Designing an antibody against a YgiT-type zinc finger protein

An arginine, long and positively charged, stands where a leucine-rich helix gives way to a loop in the YgiT-type zinc finger protein from Paenibacillus. That helix and loop form our target site.

The target sequence: MNEADKQELINLCLRLPCSECGKHEYEYAELDKVETINGKQITIPNVPMIRCKHCNAEGYPSFTYDYIDEYKANISH

The starting antibody Fv: VH: QVQLQQSGPELVRPGVSVKISCKGSGYNFRYSPVHWVKQSHAKSLEWIGVFVSFAPRTNYNQKFKGRATMTVDKSSSTAYMELARLTSEDSAIYYCARDNEYSELINILHYWGQGTSVTVSS VL: DIVLTQSPASLAVSLGQRATISCRASESLRYGGYNFLNWFQQKPGQPPKLLISAASNLASGVPARFIGSGSGTDFSLNIHPVEEDDTAMYFCQQSFQYPLTFGGGTKLEIK

Modelled complex:
């Protein structure tokens, strides 16, 4: 997915009401996420996400799942 | 032009499930959320939920959470809504509805299927 | 949940006169320069038909005698002049927050 397509998808996601509180308070962010793999904590950097300013609920554009999976695959070697 | 074709009427006994289909044409499902709406006795309208393909998530009205399941088969351009553990209160007309793909606003139910009548009788 | 209160529940209007239907929201529907309130017409045996989006935007193919107005929490649909074909149920619907909600409906009859 090219960068223009990603930006379009981000813009569509930002129009959604929050999945948890229902308010129009989403903002785009790239944040680090800590996950535990095989008993060891890793930090996945700059994860693209949307975050509700009201209730802090997080959601992912569909391309973010590919980002996470690729990062995990690279460090498991 | 956008067309939404729903499956035919259902007559069922209490306690079973029903699965309603909604086949879309004339647009790209990737950018057009699918909503489901219940209408009892052709008057009161209740929103059941929405499937949003581009953030991939489903949002359910709490009244239907745990009983309604919405899915999409992208290969056939068909959305589904399954409602479980039916009672007589579930007798209604069920609609699928979709946003206009060119709107700057979402959740505006521009296009509606013809409706699927579900009758639950003992 | 955002509650939409429509009034009146029913009205009868003489041919050629004005019908006014109100919709009041329990919370403001105004965000980003838009009002997230829509109007639908429904005739027996048919799905709802969109008349007005974003409080005042006329949907394609809908006659200009349908006029939506209001902002924030108070909205109205005006039909002037009313025609016999306008006999229907009318619903407001908010598209601002999940769950999406509808008004209770207004039955319009032409005398």
């Amino acid at each position: 997915m090219n960068e223009a397509d990603k930006q379009e998808l981000i813009n569509l996601c930002l129009r959604l009401p929050c999945s948890e509180c229902g308010k129009h308070e989403y903002e785009y962010a790239e944040l680090d996420k800590v996950e535990t793999i095989n008993g060891k904590q890793i930090t996945i950097p700059n994860v693209p996400m949307i975050r509700c300013k009201h209730c802090n609920a997080e959601g992912y554009p569909s391309f973010t799942y590919d980002y996470i999976d690729e990062y995990k695959a690279n460090i498991s070697h | 032009q956008v067309q939404l074709q729903q499956s035919g009427p259902e007559l069922v006994r209490p306690g079973v499930s029903v699965k309603i289909s909604c086949k879309g044409s004339g647009y790209n499902f990737r950018y057009s959320p699918v909503h489901w709406v219940k209408q009892s006795h052709a008057k009161s309208l209740e929103w059941i939920g929405v499937f949003v393909s581009f953030a991939p998530r489903t949002n359910y009205n709490q009244k239907f959470k745990g009983r309604a399941t919405m899915t999409v088969d992208k290969s056939s351009s068909t959305a589904y809504m399954e409602l479980a553990r039916l009672t007589s209160e579930d007798s209604a007309i069920y609609y699928c509805a979709r946003d206009n793909e060119y709107s700057e606003l979402i959740n505006i139910l521009h296009y509606w299927g013809q409706g699927t009548s579900v009758t639950v009788s003992s | 949940d955002i509650v939409l209160t429509q009034s009146p529940a029913s009205l009868a209007v003489s041919l050629g006169q004005r019908a006014t239907i109100s919709c009041r929201a329990s919370e403001s529907l105004r965000y980003g320069g838009y009002n997230f309130l829509n109007w639908f017409q429904q005739k027996p045996g048919q799905p709802p038909k969109l008349l007005i989006s974003a409080a005042s935007n006329l949907a394609s193919g809908v006659p200009a005698r349908f006029i939506g107005s209001g902002s924030g929490t108070d909205f109205s649909l005006n039909i002037h002049p009313v025609e016999e074909d306008d006999t229907a149920m009318y619903f407001c619907q908010q598209s601002f927050q999940y769950p999406l909600t509808f008004g209770g409906g207004t039955k319009l009859e032409i005398k």

Numbering runs sequentially along each chain, and antibody residues are marked heavy or light. All structures and binding changes here come from computation, with nothing measured at the bench. Each round edits the baseline, the best design so far, beginning with an antibody that has no reliably predicted position on the target.

Round 1 makes light F96->A in CDR-L3. In this variant, predicted recognition of the target is poorer than in the baseline. An aromatic ring shrinks to a methyl group, but neither design is placed confidently enough for contacts to explain the loss.

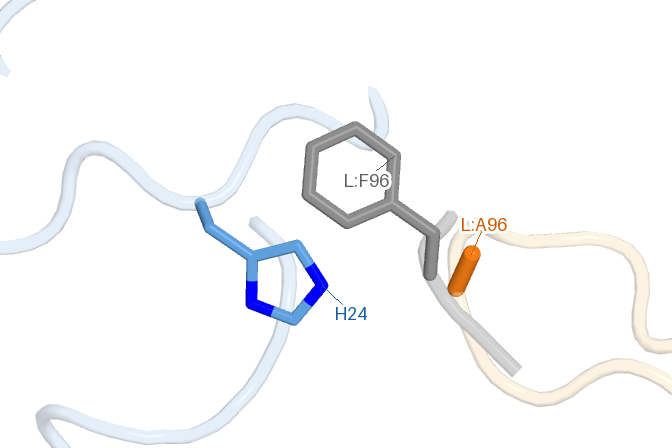
Light F96->A is shown near target H24, with the old side chain gray, the new one orange and the target's residues blue. The close-ups each come from a single predicted structure, whose polar contacts are dashed; the description keeps to bonds found in a majority of the models.

Round 2 sets heavy E104->V/light F96->M against the baseline: weaker predicted binding. CDR-H3 loses a negative charge while CDR-L3 trades its ring for a flexible chain. The placement stays uncertain, and neither edit can be blamed alone.

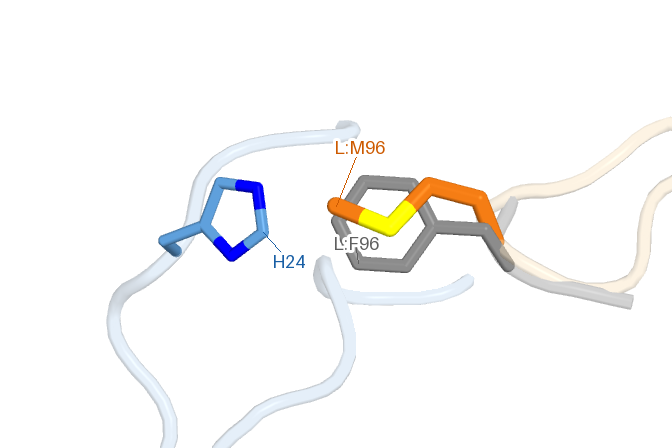
Light F96->M appears with target H24, the old binder laid onto the new pose.

Round 3 tries light F36->Y/light F96->L. What this pair does, basically, is boost predicted binding. A credible pose emerges, with light L96 resting against target H24 and light Y36, in CDR-L1, just grazing it. Leucine may fit the histidine ring well, though the added tyrosine hydroxyl could also contribute. Both edits enter the baseline.

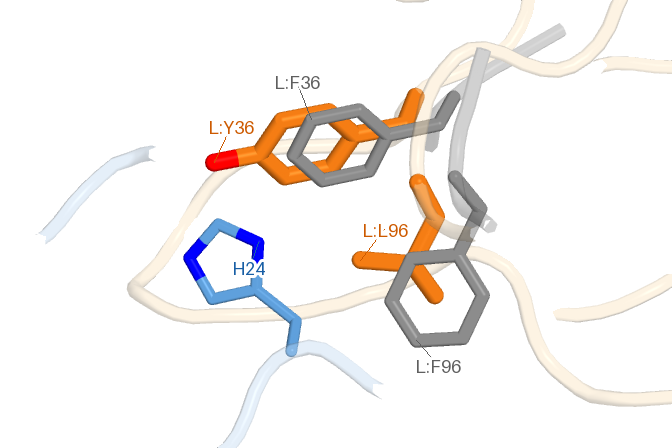
Light F36->Y/light F96->L is shown with target H24.

Round 4 brings heavy Y31->F/light L96->I. Modelled recognition in this variant is poorer than in the baseline. Heavy 31, in CDR-H1, lies against target L9 and L12 with or without its hydroxyl. Light I96, however, only brushes target P17 and H24, where leucine sat snugly on the histidine. Branching nearer the backbone may spoil that fit, despite contacts gained elsewhere, but the two edits are not separated.

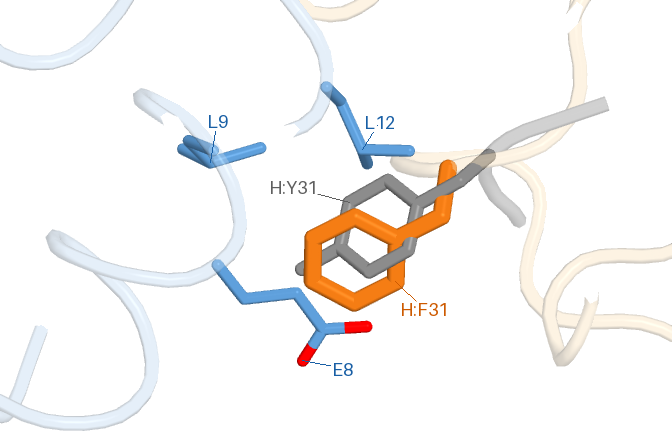
Heavy Y31->F is drawn beside target E8, L9 and L12.

Round 5 compares heavy F54->L/heavy A55->L with the baseline: far weaker computed binding. In CDR-H2, heavy F54 covers target L12, C13 and L16 and shares a backbone hydrogen bond with target S62, while heavy A55 skims target C13, L16, Y60 and S62. The variant has no dependable pose. Losing the broad ring, crowding the alanine's space, or both could be responsible.

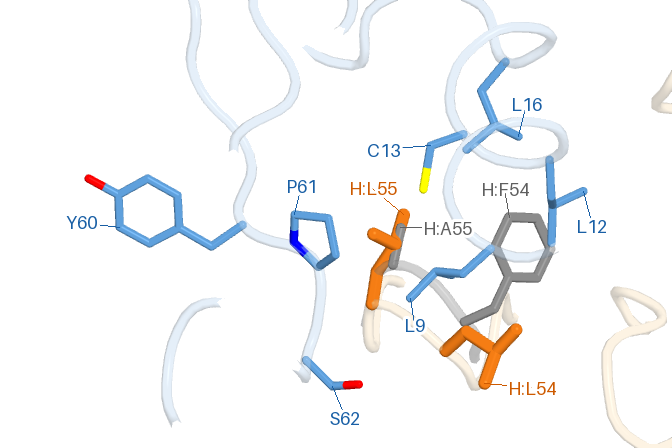
Heavy F54->L/heavy A55->L appears among target residues including L12, C13, L16 and S62.

Round 6 makes heavy N107->L in CDR-H3. What this edit does is raise predicted binding, and it is carried forward. The asparagine scarcely reaches target P17, whereas leucine settles against target L16, plausibly a better match of two nonpolar surfaces. The whole pose moves too. Heavy P33 meets target L16 as heavy V52 leaves it, heavy Y31 and F54 come off target L12, and heavy F54 picks up target Y26 and G59.

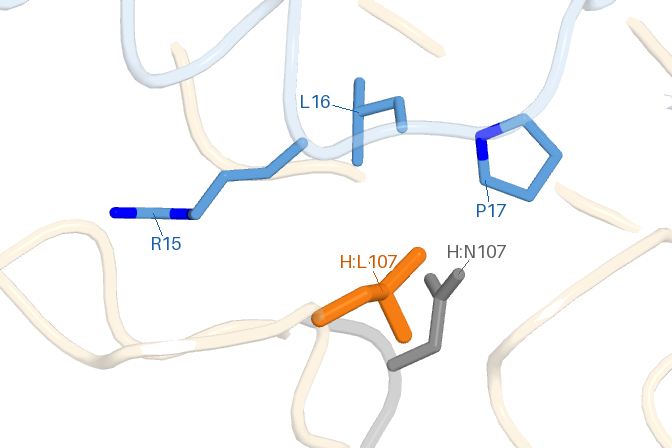
Heavy N107->L is shown with target R15, L16 and P17.

Round 7 tries heavy I106->V next door. In this variant, predicted recognition is far poorer than in the baseline. Isoleucine touches target R15 only lightly, and valine keeps no consistent contact. Heavy P56 also loses its backbone hydrogen bond to target S19, and heavy E101 its packing against target L12. Such wide effects from removing one carbon suggest that isoleucine helps shape CDR-H3.

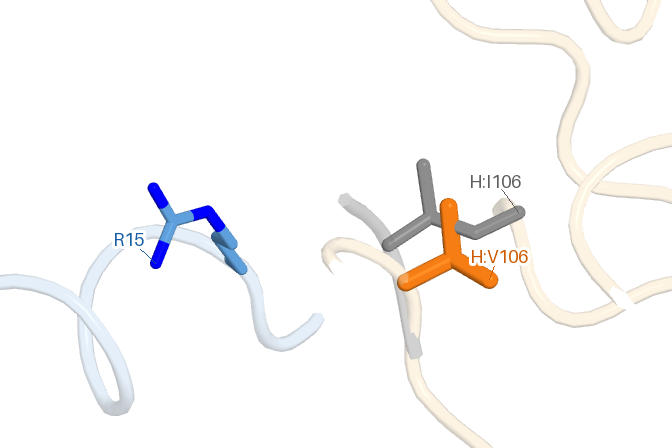
Heavy I106->V is drawn with target R15.

Round 8 puts heavy L105->D/light Y36->I against the baseline: weaker in the prediction. Heavy 105 merely grazes target R15 either way, so the new negative charge forms no salt bridge with it. Light I36 gives up the tyrosine's contact with target H24, and the CDR-H2 contacts rearrange. The missing ring is a plausible cause, though it is not tested alone.

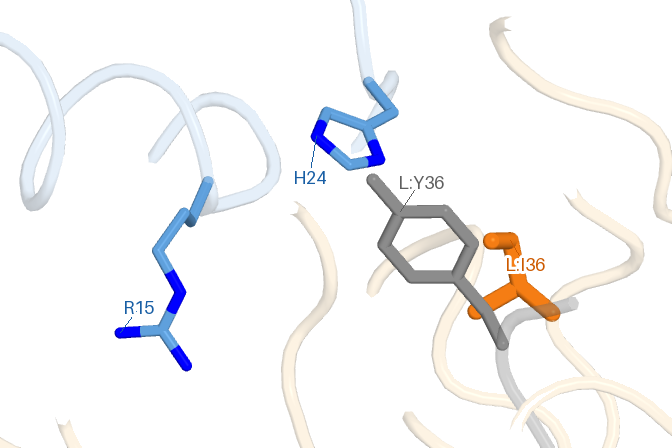
Light Y36->I appears with target R15 and H24.

Round 9 introduces light Y31->M/light Y98->E. What these edits do is sharply reduce modelled binding. In CDR-L1, methionine still leans on target H24 but loses the tyrosine's hydrogen bond to its backbone. In CDR-L3, light Y98 lies across target P17, C18 and G22, bonding backbone to backbone with the glycine, whereas glutamate just reaches target S19. The pose shifts, probably because one or both tyrosines help hold this loop.

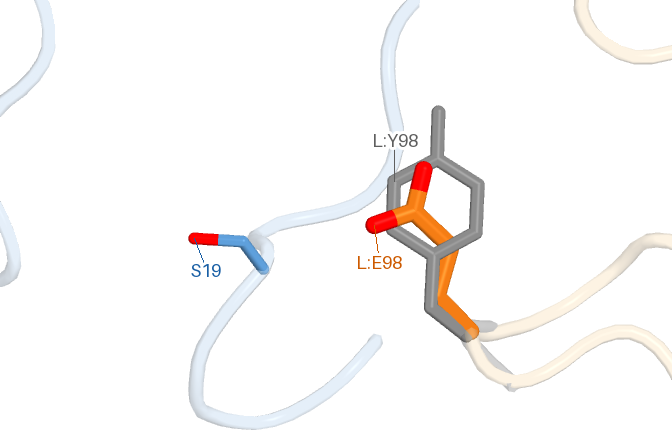
Light Y98->E is shown with target S19, the old binder superimposed on the new pose.

Round 10 makes heavy E101->P/light Y36->F. In this variant, predicted recognition is improved over the baseline, and both edits stay. In CDR-H3, proline keeps the glutamate's contact with target L12 and adds target R15, perhaps also stiffening the antibody loop. Light 36, back to its original phenylalanine, still rests on target H24. Heavy Y31 and V52 regain target L12 and L16 respectively, heavy F54 exchanges target Y26 and G59 for L9, and heavy P56 loses its bond to target S19. The credit belongs to the pair.

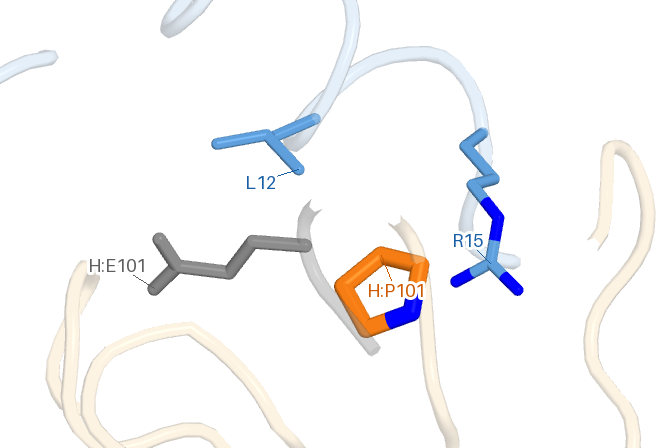
Heavy E101->P is drawn beside target L12 and R15.

Round 11 weighs heavy T58->Y/heavy P101->Q against the baseline: much weaker expected binding. A small CDR-H2 residue at the edge of target S19 becomes bulky, and the proline against target L12 and R15 becomes flexible and polar. No trustworthy pose remains, so crowding and a loosened loop are only conjectures.

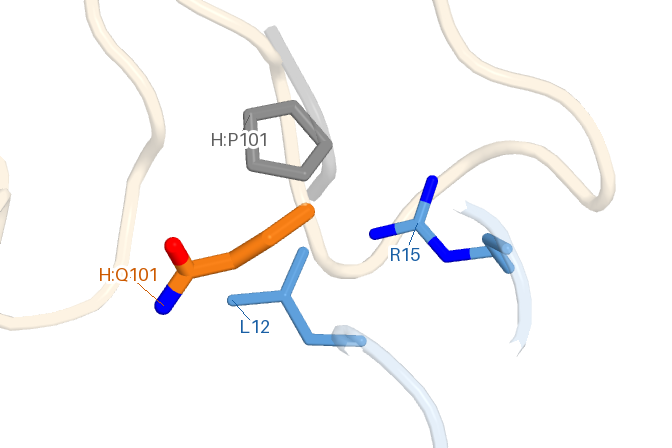
Heavy P101->Q appears with target L12 and R15.

Round 12 tries heavy V52->T/heavy I106->V. What the pair does, basically, is cut predicted binding severely. In the baseline, heavy V52 presses on target L16 and the backbone of heavy I106 hydrogen-bonds to target R15. The variant cannot be placed with confidence. Threonine's hydroxyl may suit the leucine surface poorly, but its partner edit has already proved costly on an earlier baseline.

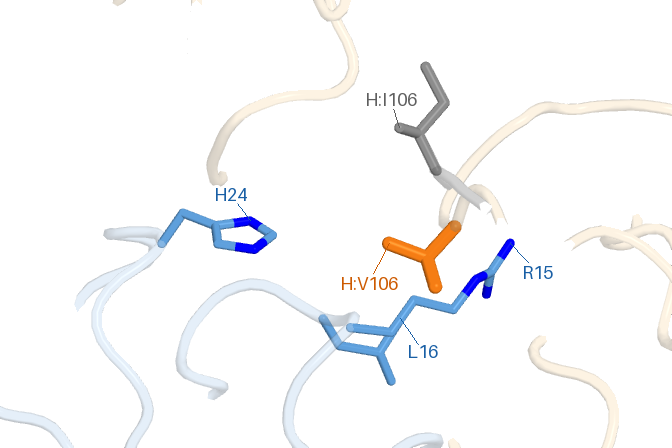
Heavy I106->V is shown with target R15, L16 and H24, the variant laid onto the earlier design's pose.

Round 13 makes heavy I106->V alone on the present baseline. Computed recognition in this variant is far poorer. Valine lies against target R15 and L16, but the backbone hydrogen bond is gone and the pose shifts, taking heavy Y31, P33 and F54 off target L12, L16 and L9 respectively. This supports a shaping role for isoleucine and shows that the large loss in round 12 need not involve the threonine.

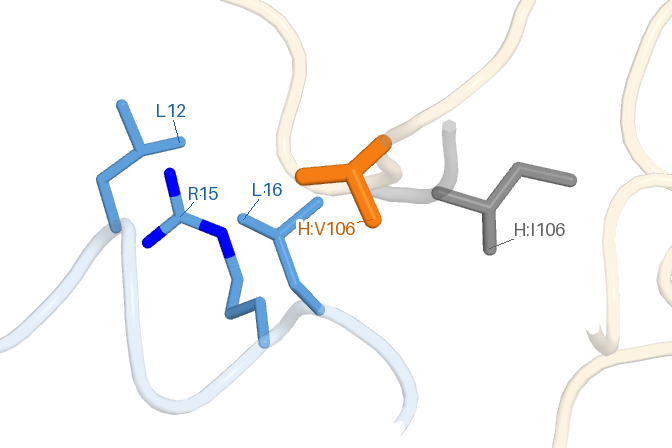
Heavy I106->V appears with target L12, R15 and L16, the old binder laid onto the new pose.

Round 14 sets heavy F54->Y/light L96->Y against the baseline: about equivalent in predicted binding, so neither edit is kept. Heavy Y54 holds target L12 and C13, trades target L9 for L16, and hydrogen-bonds to the backbone of target L12. Light Y96 extends from target H24 to K23 and E25, with hydrogen bonds to H24 and E25. Elsewhere some contacts form, while heavy P33, heavy N59 and light Y31 lose theirs with target L16, S19 and H24. Gains and losses may simply cancel.

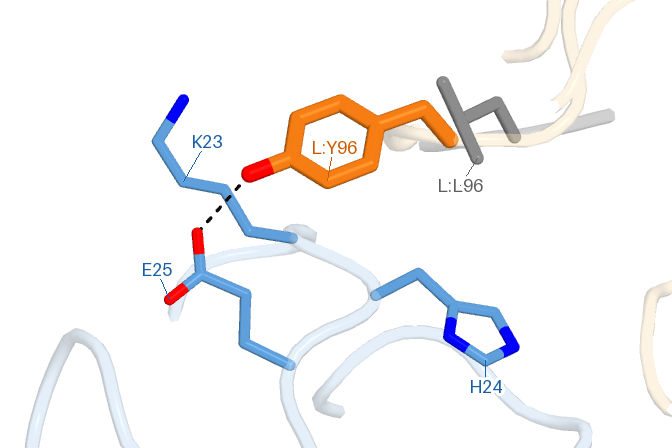
Light L96->Y is drawn with target K23, H24 and E25.

Round 15 brings heavy N100->W/light Y98->V. What these edits do is greatly reduce expected binding. In CDR-H3, a large tryptophan replaces an asparagine that hardly meets target R15, while valine replaces the ring covering target P17, C18 and G22. The pose becomes unreliable. As in round 9, a large drop accompanies replacing light Y98, but again a second edit clouds the cause.

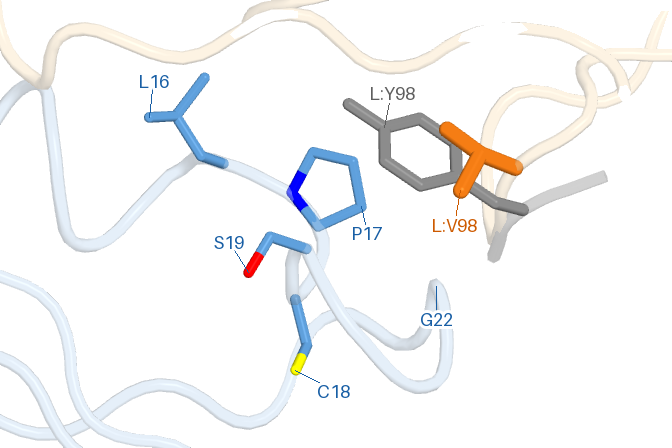
Light Y98->V is shown with target L16, P17, C18, S19 and G22.

The best design overall is the baseline from round 10, which differs from the start by heavy E101->P/heavy N107->L/light F96->L. It is predicted to bind far better than the starting antibody, with moderate confidence in its modelled interface.

Its sequence: VH: QVQLQQSGPELVRPGVSVKISCKGSGYNFRYSPVHWVKQSHAKSLEWIGVFVSFAPRTNYNQKFKGRATMTVDKSSSTAYMELARLTSEDSAIYYCARDNPYSELILILHYWGQGTSVTVSS VL: DIVLTQSPASLAVSLGQRATISCRASESLRYGGYNFLNWFQQKPGQPPKLLISAASNLASGVPARFIGSGSGTDFSLNIHPVEEDDTAMYFCQQSLQYPLTFGGGTKLEIK

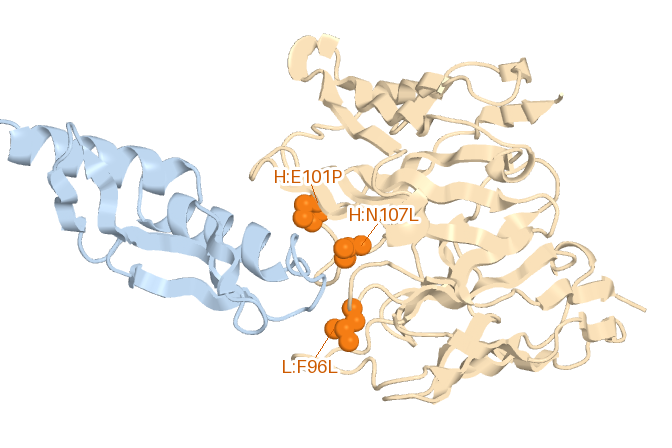
The whole final complex shows the target in pale blue and the binder in pale orange, with side chains that differ from the start as orange spheres.

What does this target want? Over target L9, L12, C13 and L16, the predictions favor nonpolar cover from the heavy chain: aromatic rings at heavy 31 and 54, compact heavy P33, V52 and P101, and leucine at heavy 107, the only gain traced to a single edit. Target R15 takes a salt bridge from heavy D99 and hydrogen bonds from the backbones of heavy E104 and I106. Around them, heavy Y102 hydrogen-bonds to target E8, and heavy N59 to the backbone of target S19.

Along the loop, the predictions favor enclosing target H24 with aromatics at light 31 and 36 and leucine at light 96, where tyrosine also appears tolerated, while light Y98 covers target P17, C18 and G22. They argue most clearly against shortening heavy I106 to valine. Less directly, since those edits come in pairs, they discourage removing the rings at heavy 54 or light 31, 36 and 98, and adding bulk at heavy 55, 58 or 100.